The starting design was an antibody Fv modelled against the DNA/RNA-binding protein Alba from unclassified Methanomassiliicoccales, where it lay across a largely helical surface and the adjoining loops. Every structure and outcome described here was computed, and none was measured.

Target sequence: MFEGNVMFVGKKPIMSYVLTAVPKLEELGGLTVRARGMSISKAVDIALILQDRYVKECHIDAIDIRTEVLDGENGEKVKVSSIEIRLSSPVTTAK

Starting design, numbered sequentially along each chain: VH: EVQLVESGGGLVQPGGSLRLSCAASGYTSKYQADHWVRQAPGKGLEWVGYNSPYDGDTNYNEKFKGRFTISSDKSKNTAYLQMNSLRAEDTAVYYCSRGYPYGPLFYWGQGTLVTVSS VL: DIQMTQSPSSLSASVGDRVTITCRASQALDGFLAWYQQKPGKAPKLLIYSAELLQTGVPSRFSGSGSGTDFTLTISSLQPEDFATYYCQEEYNGVLTFGQGTKVEIK

This is the structural model for those sequences.
């Protein structure tokens, strides 16, 4: 699911990603939500739920879309759409 | 380690009032809220509501409308449940809990018994 | 007030059995369902959140699955400490609702 501050969106329920992302975003002050193909709409939903319901002070700083070229099962090249959504928030320190 | 301890339960007459306290030790996220959940004897769990101590966001089960108020004192790390106009059906163990406003409820206290009886 | 439907309301099982408890949510939610365990005289304990995520310290014999309106808690091999009442919980329009509970008893 995560590599550093990058979250890869797959087939899990939307709320699995949201609830896993909240402590990451709170701790790190930033999170990138990444998805391909049919998971792109989930990535948008995850980012908006984080902002609207959970980490209300976070900001969507950037949205990048691109075509990626991947290797298929038999070595063929496959083109897919991808999205990266970059979130930031003030880092919270417990004292 | 996070610990929640309720206090203030006891016997009260119908129509009376009672204030429960929930003292917390240990840190939780500022995005978590103070919830109350009750359980009547032999019955299931019933959510009362929450209050978010850092932004004042709050919501209640409509069933308790106007009678129950949840508040928080951030400086004492303590939550409160004010119960007014109590009825026999309010007899229950009352738990405080901490979790996100929309759930889940990560931490629970041991509960305090409120008995409403003549 | 709308309550979630759990089934069964109670069940009897032996140590080592596979136990399945189901919960029907009132609305279709994408994974916002939690499961709690409660032993007599004790507070509830969170087992699973987001339908499938195991809370820290919960044994791997517990698992959750489901989407839409139908969700399942499974105990793959029942242990003596698992005899308890289990509750599901959803959120809808800012309101948290629990199922009525499933009591798991020793056979």
């Amino acid at each position: 699911m995560f590599e550093g501050n990058v979250m890869f969106v797959g087939k899990k329920p939307i709320m699995s990603y949201v609830l896993t992302a909240v402590p990451k975003l709170e701790e790190l002050g930033g999170l990138t939500v990444r998805a391909r193909g049919m998971s792109i709409s989930k990535a948008v939903d995850i980012a908006l739920i984080l902002q609207d319901r959970y980490v209300k002070e976070c900001h969507i700083d950037a949205i990048d879309i691109r075509t990626e070229v991947l290797d298929g099962e038999n070595g063929e090249k496959v083109k897919v759409s991808s999205i990266e959504i970059r979130l930031s928030s003030p880092v919270t320190t417990a004292k | 380690e996070v610990q929640l301890v309720e206090s203030g339960g006891g016997l009260v007459q119908p129509g009376g009032s009672l204030r429960l306290s929930c003292a917390a030790s240990g840190y939780t996220s500022k995005y978590q809220a103070d919830h109350w959940v009750r359980q009547a004897p032999g019955k299931g769990l019933e959510w009362v509501g929450y209050n978010s101590p850092y932004d004042g966001d709050t919501n209640y089960n409509e069933k308790f409308k106007g009678r129950f108020t949840i508040s928080s004192d951030k400086s004492k790390n303590t939550a409160y449940l004010q119960m007014n106009s109590l009825r026999a059906e309010d007899t229950a163990v009352y738990y405080c809990s901490r979790g996100y406003p929309y759930g889940p409820l990560f931490y629970w206290g041991q509960g305090t018994l409120v008995t409403v009886s003549s | 007030d709308i309550q979630m439907t759990q089934s069964p309301s109670s069940l009897s099982a032996s140590v080592g059995d596979r136990v399945t408890i189901t919960c029907r949510a009132s609305q279709a939610l994408d994974g916002f369902l939690a499961w709690y365990q409660q032993k007599p005289g004790k507070a509830p304990k969170l087992l699973i959140y987001s339908a499938e995520l195991l809370q820290t310290g919960v044994p791997s014999r517990f698992s959750g699955s489901g989407s839409g309106t139908d969700f399942t808690l499974t105990i793959s091999s029942l242990q003596p400490e698992d005899f308890a009442t289990y509750y599901c919980q959803e959120e809808y329009n800012g309101v948290l609702t629990f199922g009525q509970g499933t009591k798991v008893e020793i056979k």

In the middle of the interface, VH Y100 rested on target L19, V22 and Y54, while VH P104, VL F32 and VL Y49 also gathered around target L19. VH Y102 lay against target R53 and Y54, and VH Y31 met target E26, V55 and E57. The VL CDR-L2 loop ran along the target from K12 to S16. Salt bridges joined VH K30 to target E57, VH D57 to target K56, VL E52 to target K12, and VL E91 to target R53. This Fv served as the initial working design, the one to which edits were made and against which each mutant was compared.

The first mutant, VL D30->P, was predicted to impair binding. The aspartate, in CDR-L1, had leaned on target I14, and with proline the model could not place the Fv reliably. Proline removes a charge and restricts the backbone, so it may have disturbed the loop. The edit was dropped.

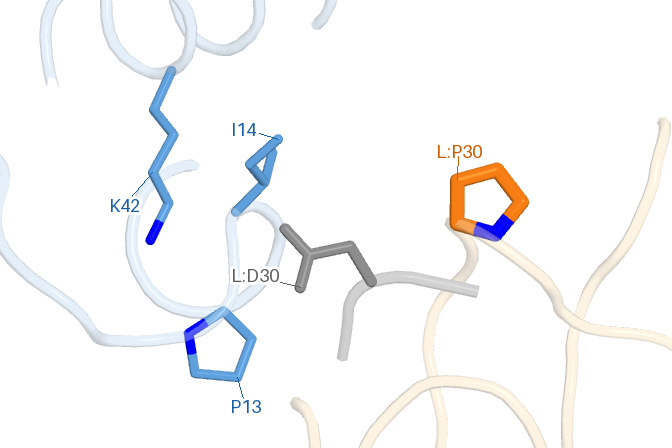
VL D30->P overlaid on the earlier pose near target P13, I14 and K42, with the old side chain gray, the new one orange and target residues blue. Dashes in these pictures mark polar contacts in a single prediction; the text follows the consensus of the predictions, so the two can differ.

Combining VH Y31->I, VL D30->L and VL G31->M gave a strongly negative predicted effect. In CDR-H1, Y31 had packed against target E26 and V55 and hydrogen-bonded to E57, a bond isoleucine's side chain cannot make. VL D30 had touched target I14, and VL G31 had only grazed target P13 and M15. No dependable pose emerged, and the blame could not be divided.

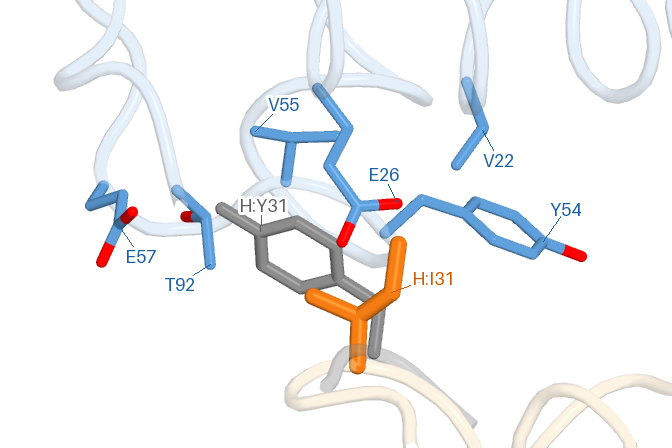
VH Y31->I overlaid on the earlier pose, with target E26, V55 and E57.

VL Y49->H left predicted binding essentially unchanged and was not kept. Histidine sat against target L19 just as the framework tyrosine had, suggesting that a smaller ring could serve and the hydroxyl was dispensable.

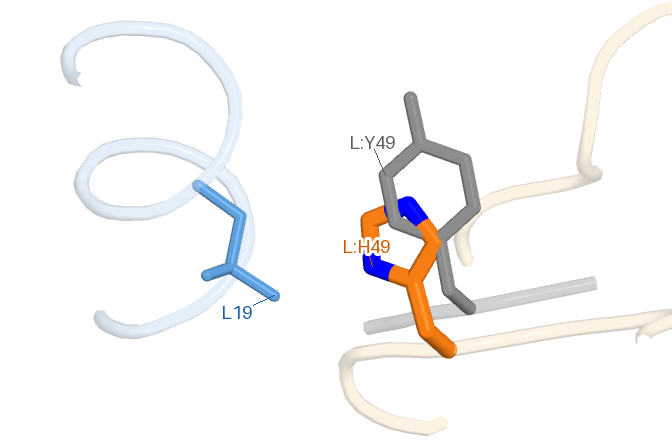
VL Y49->H beside target L19.

The mutant carrying VH Y31->A and VL E52->D underperformed badly in silico. Alanine removed the ring and hydroxyl that had met target E26, V55 and E57. Aspartate kept the VL charge but shortened a side chain that had reached target K12 and touched P13. Either could have mattered, and the new pose was too uncertain to read.

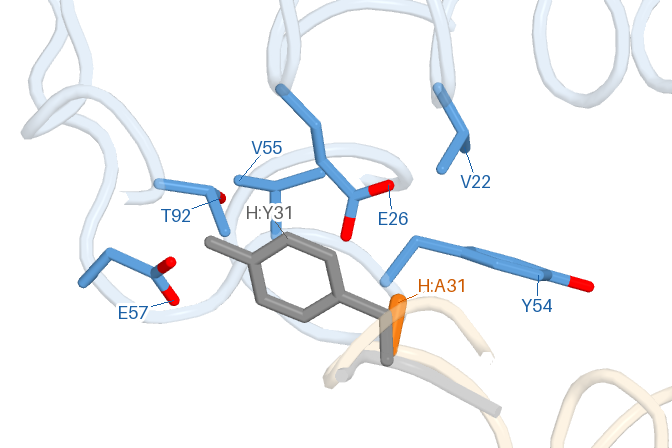
VH Y31->A with target V22, E26, V55 and E57.

VH Y31->W with VL D30->E was predicted to destabilize the complex. Tryptophan kept an aromatic face but was bulkier and lacked the hydroxyl that tyrosine offered target E57. Glutamate lengthened the acid next to target I14. Without a trustworthy pose, poor fit at either site remained a guess.

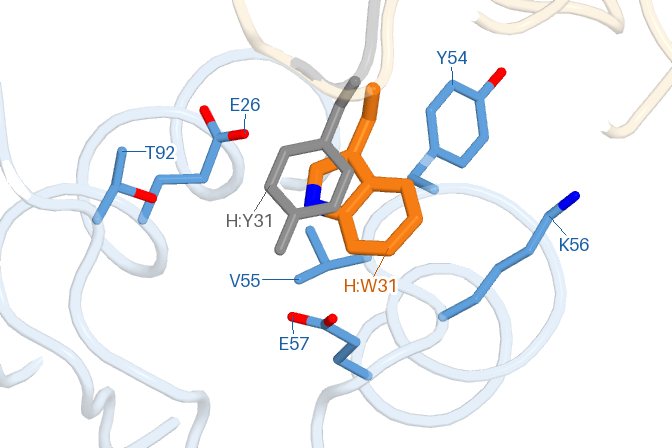
VH Y31->W with target E26, V55, K56 and E57.

By the model, VH Y102->Q plus VL G31->D was much less likely to bind. The CDR-H3 tyrosine had covered target R53 and Y54, both natural partners for a flat ring, and flexible glutamine offers less such surface. Aspartate added bulk and charge where glycine had skimmed target P13 and M15. The Fv found no clear placement.

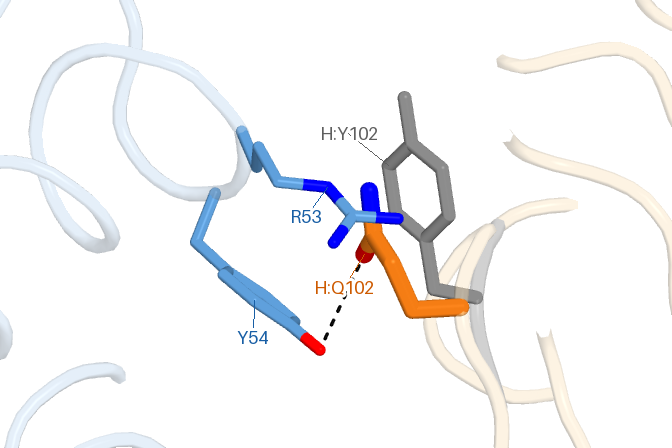
VH Y102->Q beside target R53 and Y54.

Together, VH Y102->V, VL L53->I and VL E91->D were predicted to impair binding severely. Valine removed the ring beside target R53 and Y54, while aspartate shortened the CDR-L3 acid paired with that same arginine. Isoleucine reshaped the side chain resting on target S16. Weakened support around target R53 was a plausible cause, though no reliable pose was available to show it.

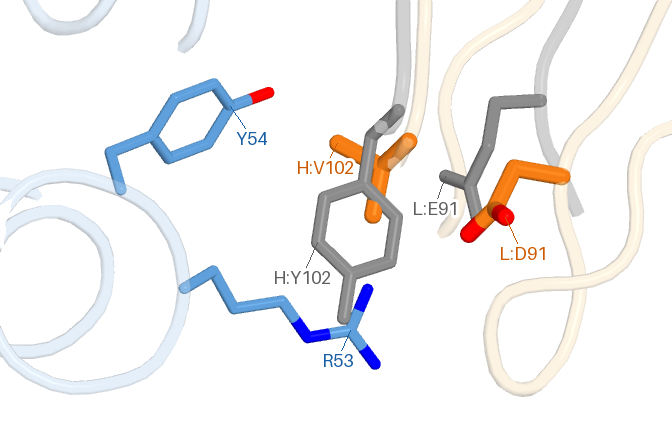
VH Y102->V and VL E91->D around target R53 and Y54.

The predicted effect of VH Y102->V with VL E52->D was also strongly negative. VL E91 was left intact this time, yet the pose was again unresolved. Losing the ring on target R53 and Y54 was a recurring suspect, but the shorter reach toward target K12 could also have contributed.

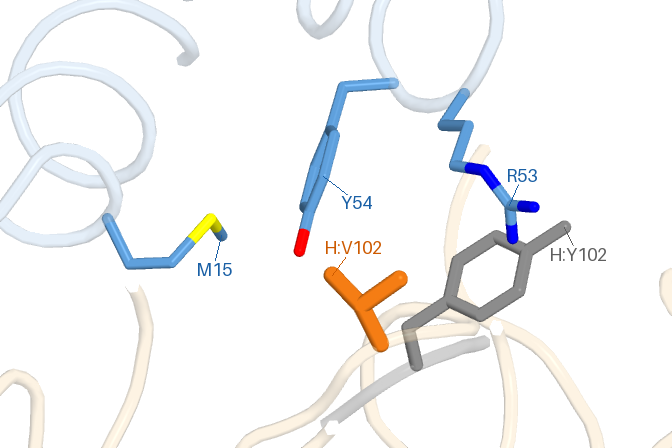
VH Y102->V with target M15, R53 and Y54.

VL G31->D paired with VL L53->T underperformed in silico. Glycine, which had brushed target P13 and M15, permits backbone shapes that other residues resist, and threonine offers less nonpolar surface than the leucine beside target S16. The model settled on no convincing arrangement, leaving both explanations open.

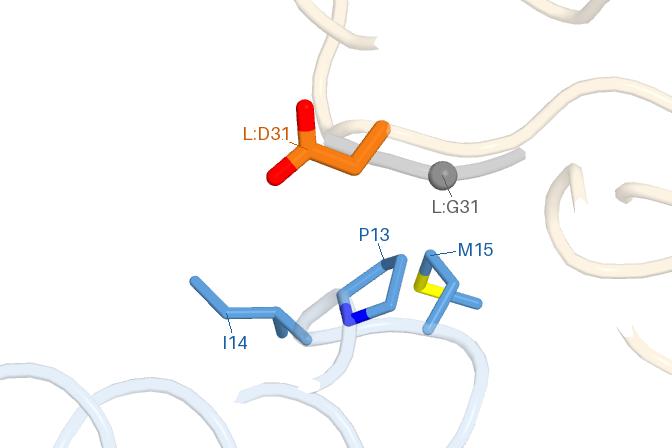
VL G31->D near target P13, I14 and M15.

On its own, VH Y100->H was predicted to destabilize the complex greatly. This CDR-H3 tyrosine had covered the hydrophobic patch of target L19, V22 and Y54. A smaller, more polar ring probably covered it poorly, and the Fv could no longer be placed with confidence. Here the loss could be assigned to one position.

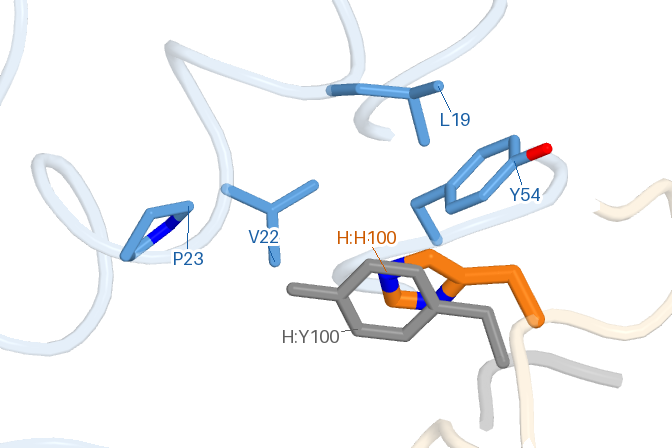
VH Y100->H with target L19, V22, P23 and Y54.

A mutant with VH Y102->V, VL L53->I and VL E91->A was far less likely to bind, by the model. Alanine ruled out the salt bridge to target R53, on top of the missing ring and the altered side chain near target S16. Its pose was undetermined, and the starting Fv remained the working design.

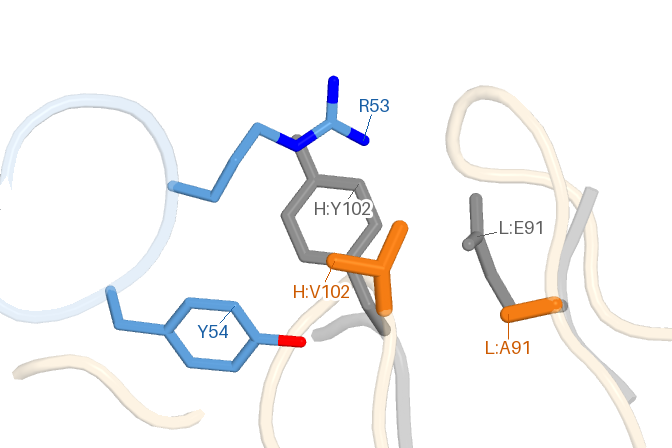
VH Y102->V and VL E91->A around target R53 and Y54.

VH Y27->R, VL A51->I and VL L53->E together were predicted to improve binding. In CDR-L2, isoleucine reached target P13, where alanine had made no lasting contact. Glutamate kept the packing on target S16, hydrogen-bonded to it and formed a salt bridge with target K12. Meanwhile, VH R27 gave up the tyrosine's hydrogen bond to target E26 and found no stable partner. The gain therefore seemed to come from a better chemical match in VL, although no edit was tested alone. All three entered the working design.

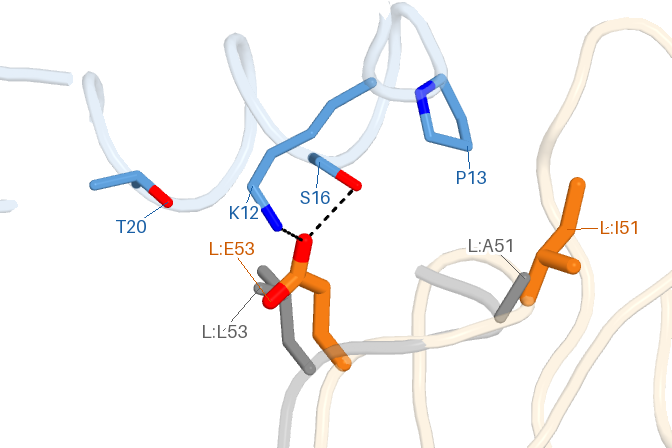
VL L53->E and VL A51->I with target K12, P13, S16 and T20.

On that new background, the predicted effect of VL E91->Y was negative. The salt bridge to target R53 disappeared, and tyrosine made no persistent contact in its place. A new hydrogen bond from the VH K30 backbone to target E26 apparently did not compensate, so the glutamate stayed.

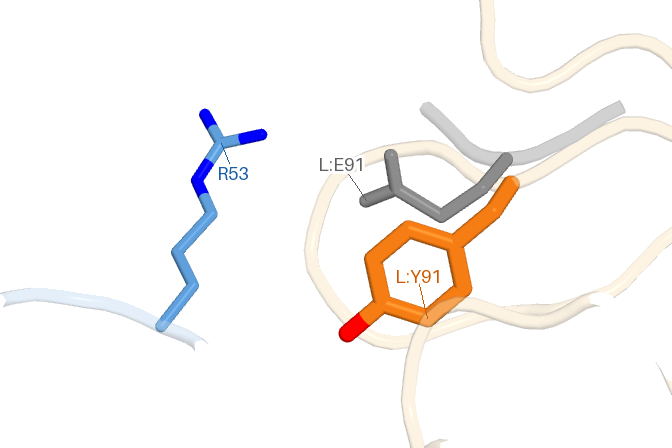
VL E91->Y beside target R53.

VL Y49->W was predicted to stabilize the complex and was carried forward. Like tyrosine and histidine before it, tryptophan lay against target L19, and its broader ring may have buried the leucine more fully. Elsewhere, VH P104 lost contact with target L19 and the VH K30 backbone gained a hydrogen bond to target E26, suggesting a small shift in how the Fv sat.

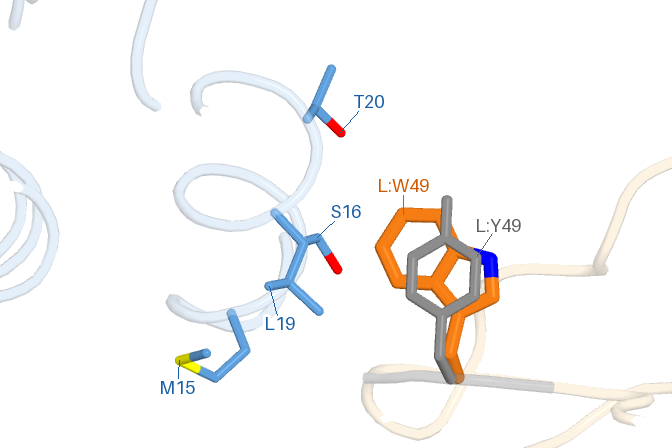
VL Y49->W with target M15, S16, L19 and T20.

VH Y31->A with VL E53->D underperformed the working design by a wide margin in silico and was discarded. Alanine made only a backbone hydrogen bond to target E26, losing the tyrosine's packing on target V22, E26, V55 and E57 and its bond to E57. Aspartate preserved the polar links to target K12 and S16 but no longer packed on S16. VL S50 also lost its hold on target M15 and S16, so both chains probably contributed.

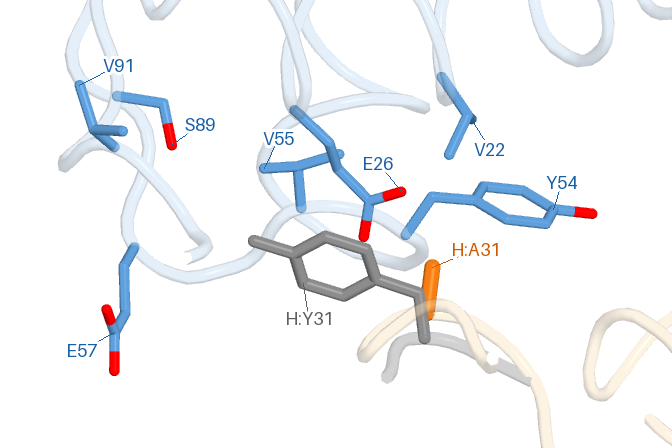
VH Y31->A with target V22, E26, Y54, V55 and E57.

The mutant combining VL F32->G and VL L96->F outperformed the working design in silico and replaced it. The local contacts did not explain why. In CDR-L1, F32 had rested on target M15 and L19, whereas glycine scarcely reached M15, and neither residue at position 96 in CDR-L3 engaged the target consistently.

Farther away, VH Y54 gained packing on target K56 and a hydrogen bond to its backbone, and the VH Y102 backbone bonded to target Y54. The salt bridges from VH D57 to target K56 and from VL E91 to target R53 were lost. The pair of edits may have let the Fv settle differently, but neither could be credited alone.

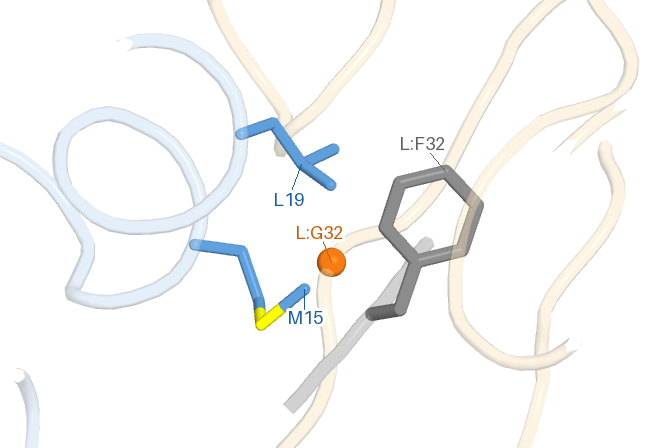
VL F32->G beside target M15 and L19.

VH Y54->I with VL E52->D was predicted to impair binding sharply and was not adopted. The CDR-H2 tyrosine had lain against target K56 and E57, hydrogen-bonding to the K56 backbone and to E57, which isoleucine's side chain cannot do. VL E52 by then touched only target P13. The tyrosine looked the greater loss, but there was no reliable pose, and every mutant containing VL E52->D had fared poorly.

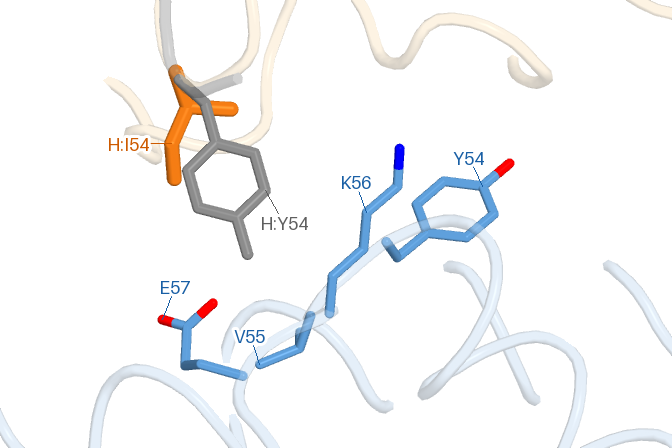
VH Y54->I with target Y54, V55, K56 and E57.

VL E53->H made the Fv much less likely to bind, by the model. Glutamate had packed against target K12 and S16, pairing with the lysine's charge and hydrogen-bonding to the serine. Mostly neutral histidine could not replace that salt bridge, and its pose was unresolved. Since leucine had been tolerated here in the starting design, the ring's shape may have mattered as well as the lost charge. The glutamate was retained.

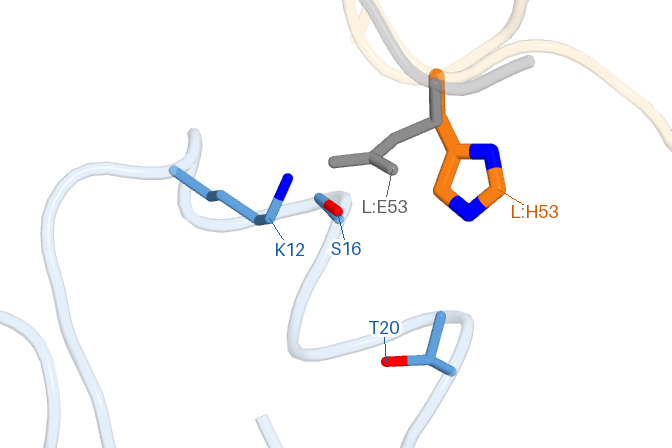
VL E53->H with target K12, S16 and T20.

The best design overall thus carried VH Y27->R together with VL F32->G, Y49->W, A51->I, L53->E and L96->F. It far outperformed the starting Fv in silico, although its predicted interface was only moderately confident.

Final design: VH: EVQLVESGGGLVQPGGSLRLSCAASGRTSKYQADHWVRQAPGKGLEWVGYNSPYDGDTNYNEKFKGRFTISSDKSKNTAYLQMNSLRAEDTAVYYCSRGYPYGPLFYWGQGTLVTVSS VL: DIQMTQSPSSLSASVGDRVTITCRASQALDGGLAWYQQKPGKAPKLLIWSIEELQTGVPSRFSGSGSGTDFTLTISSLQPEDFATYYCQEEYNGVFTFGQGTKVEIK

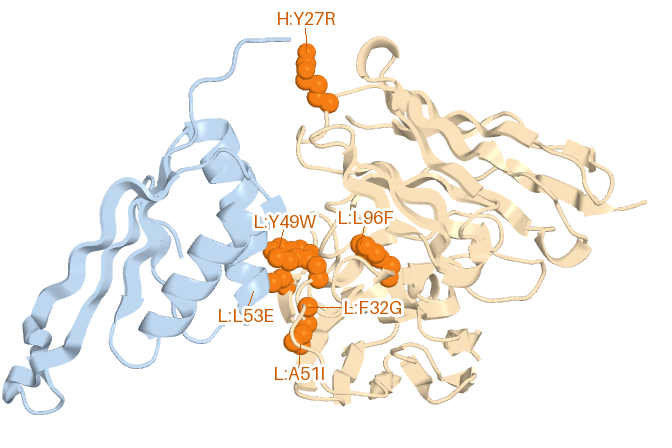
The whole final complex, with the target pale blue, the binder pale orange and side chains that differ from the start as orange spheres.

For this face of Alba, the predictions favored large aromatic side chains over the hydrophobic center: tyrosine at VH 100 on target L19, V22 and Y54, and tryptophan at VL 49 on target S16 and L19. Single edits supported both. They also favored keeping the surrounding tyrosines, with VH Y31 against target E26, V55 and E57, VH Y54 against target K56 and E57, and VH Y102 against target R53 and Y54. Those three were only ever replaced alongside other edits, so their individual importance was less certain.

Along target K12, P13 and S16, the preferred CDR-L2 offered a hydrogen-bonding serine at VL 50, a nonpolar isoleucine at VL 51 and a glutamate at VL 53 that reached both the target's lysine and its serine. Glutamate was also preferred to tyrosine at VL 91, although in the final model target R53 was hydrogen-bonded by VL N93 instead. Complementary charges remained at the edge, with VH K30 facing target E57 and VH D55 facing target K56.

The predictions argued against histidine at VH 100 or VL 53 and proline at VL 30. More tentatively, they disfavored trading the VH interface tyrosines for small or aliphatic residues, or shortening the VL interface glutamates to aspartate.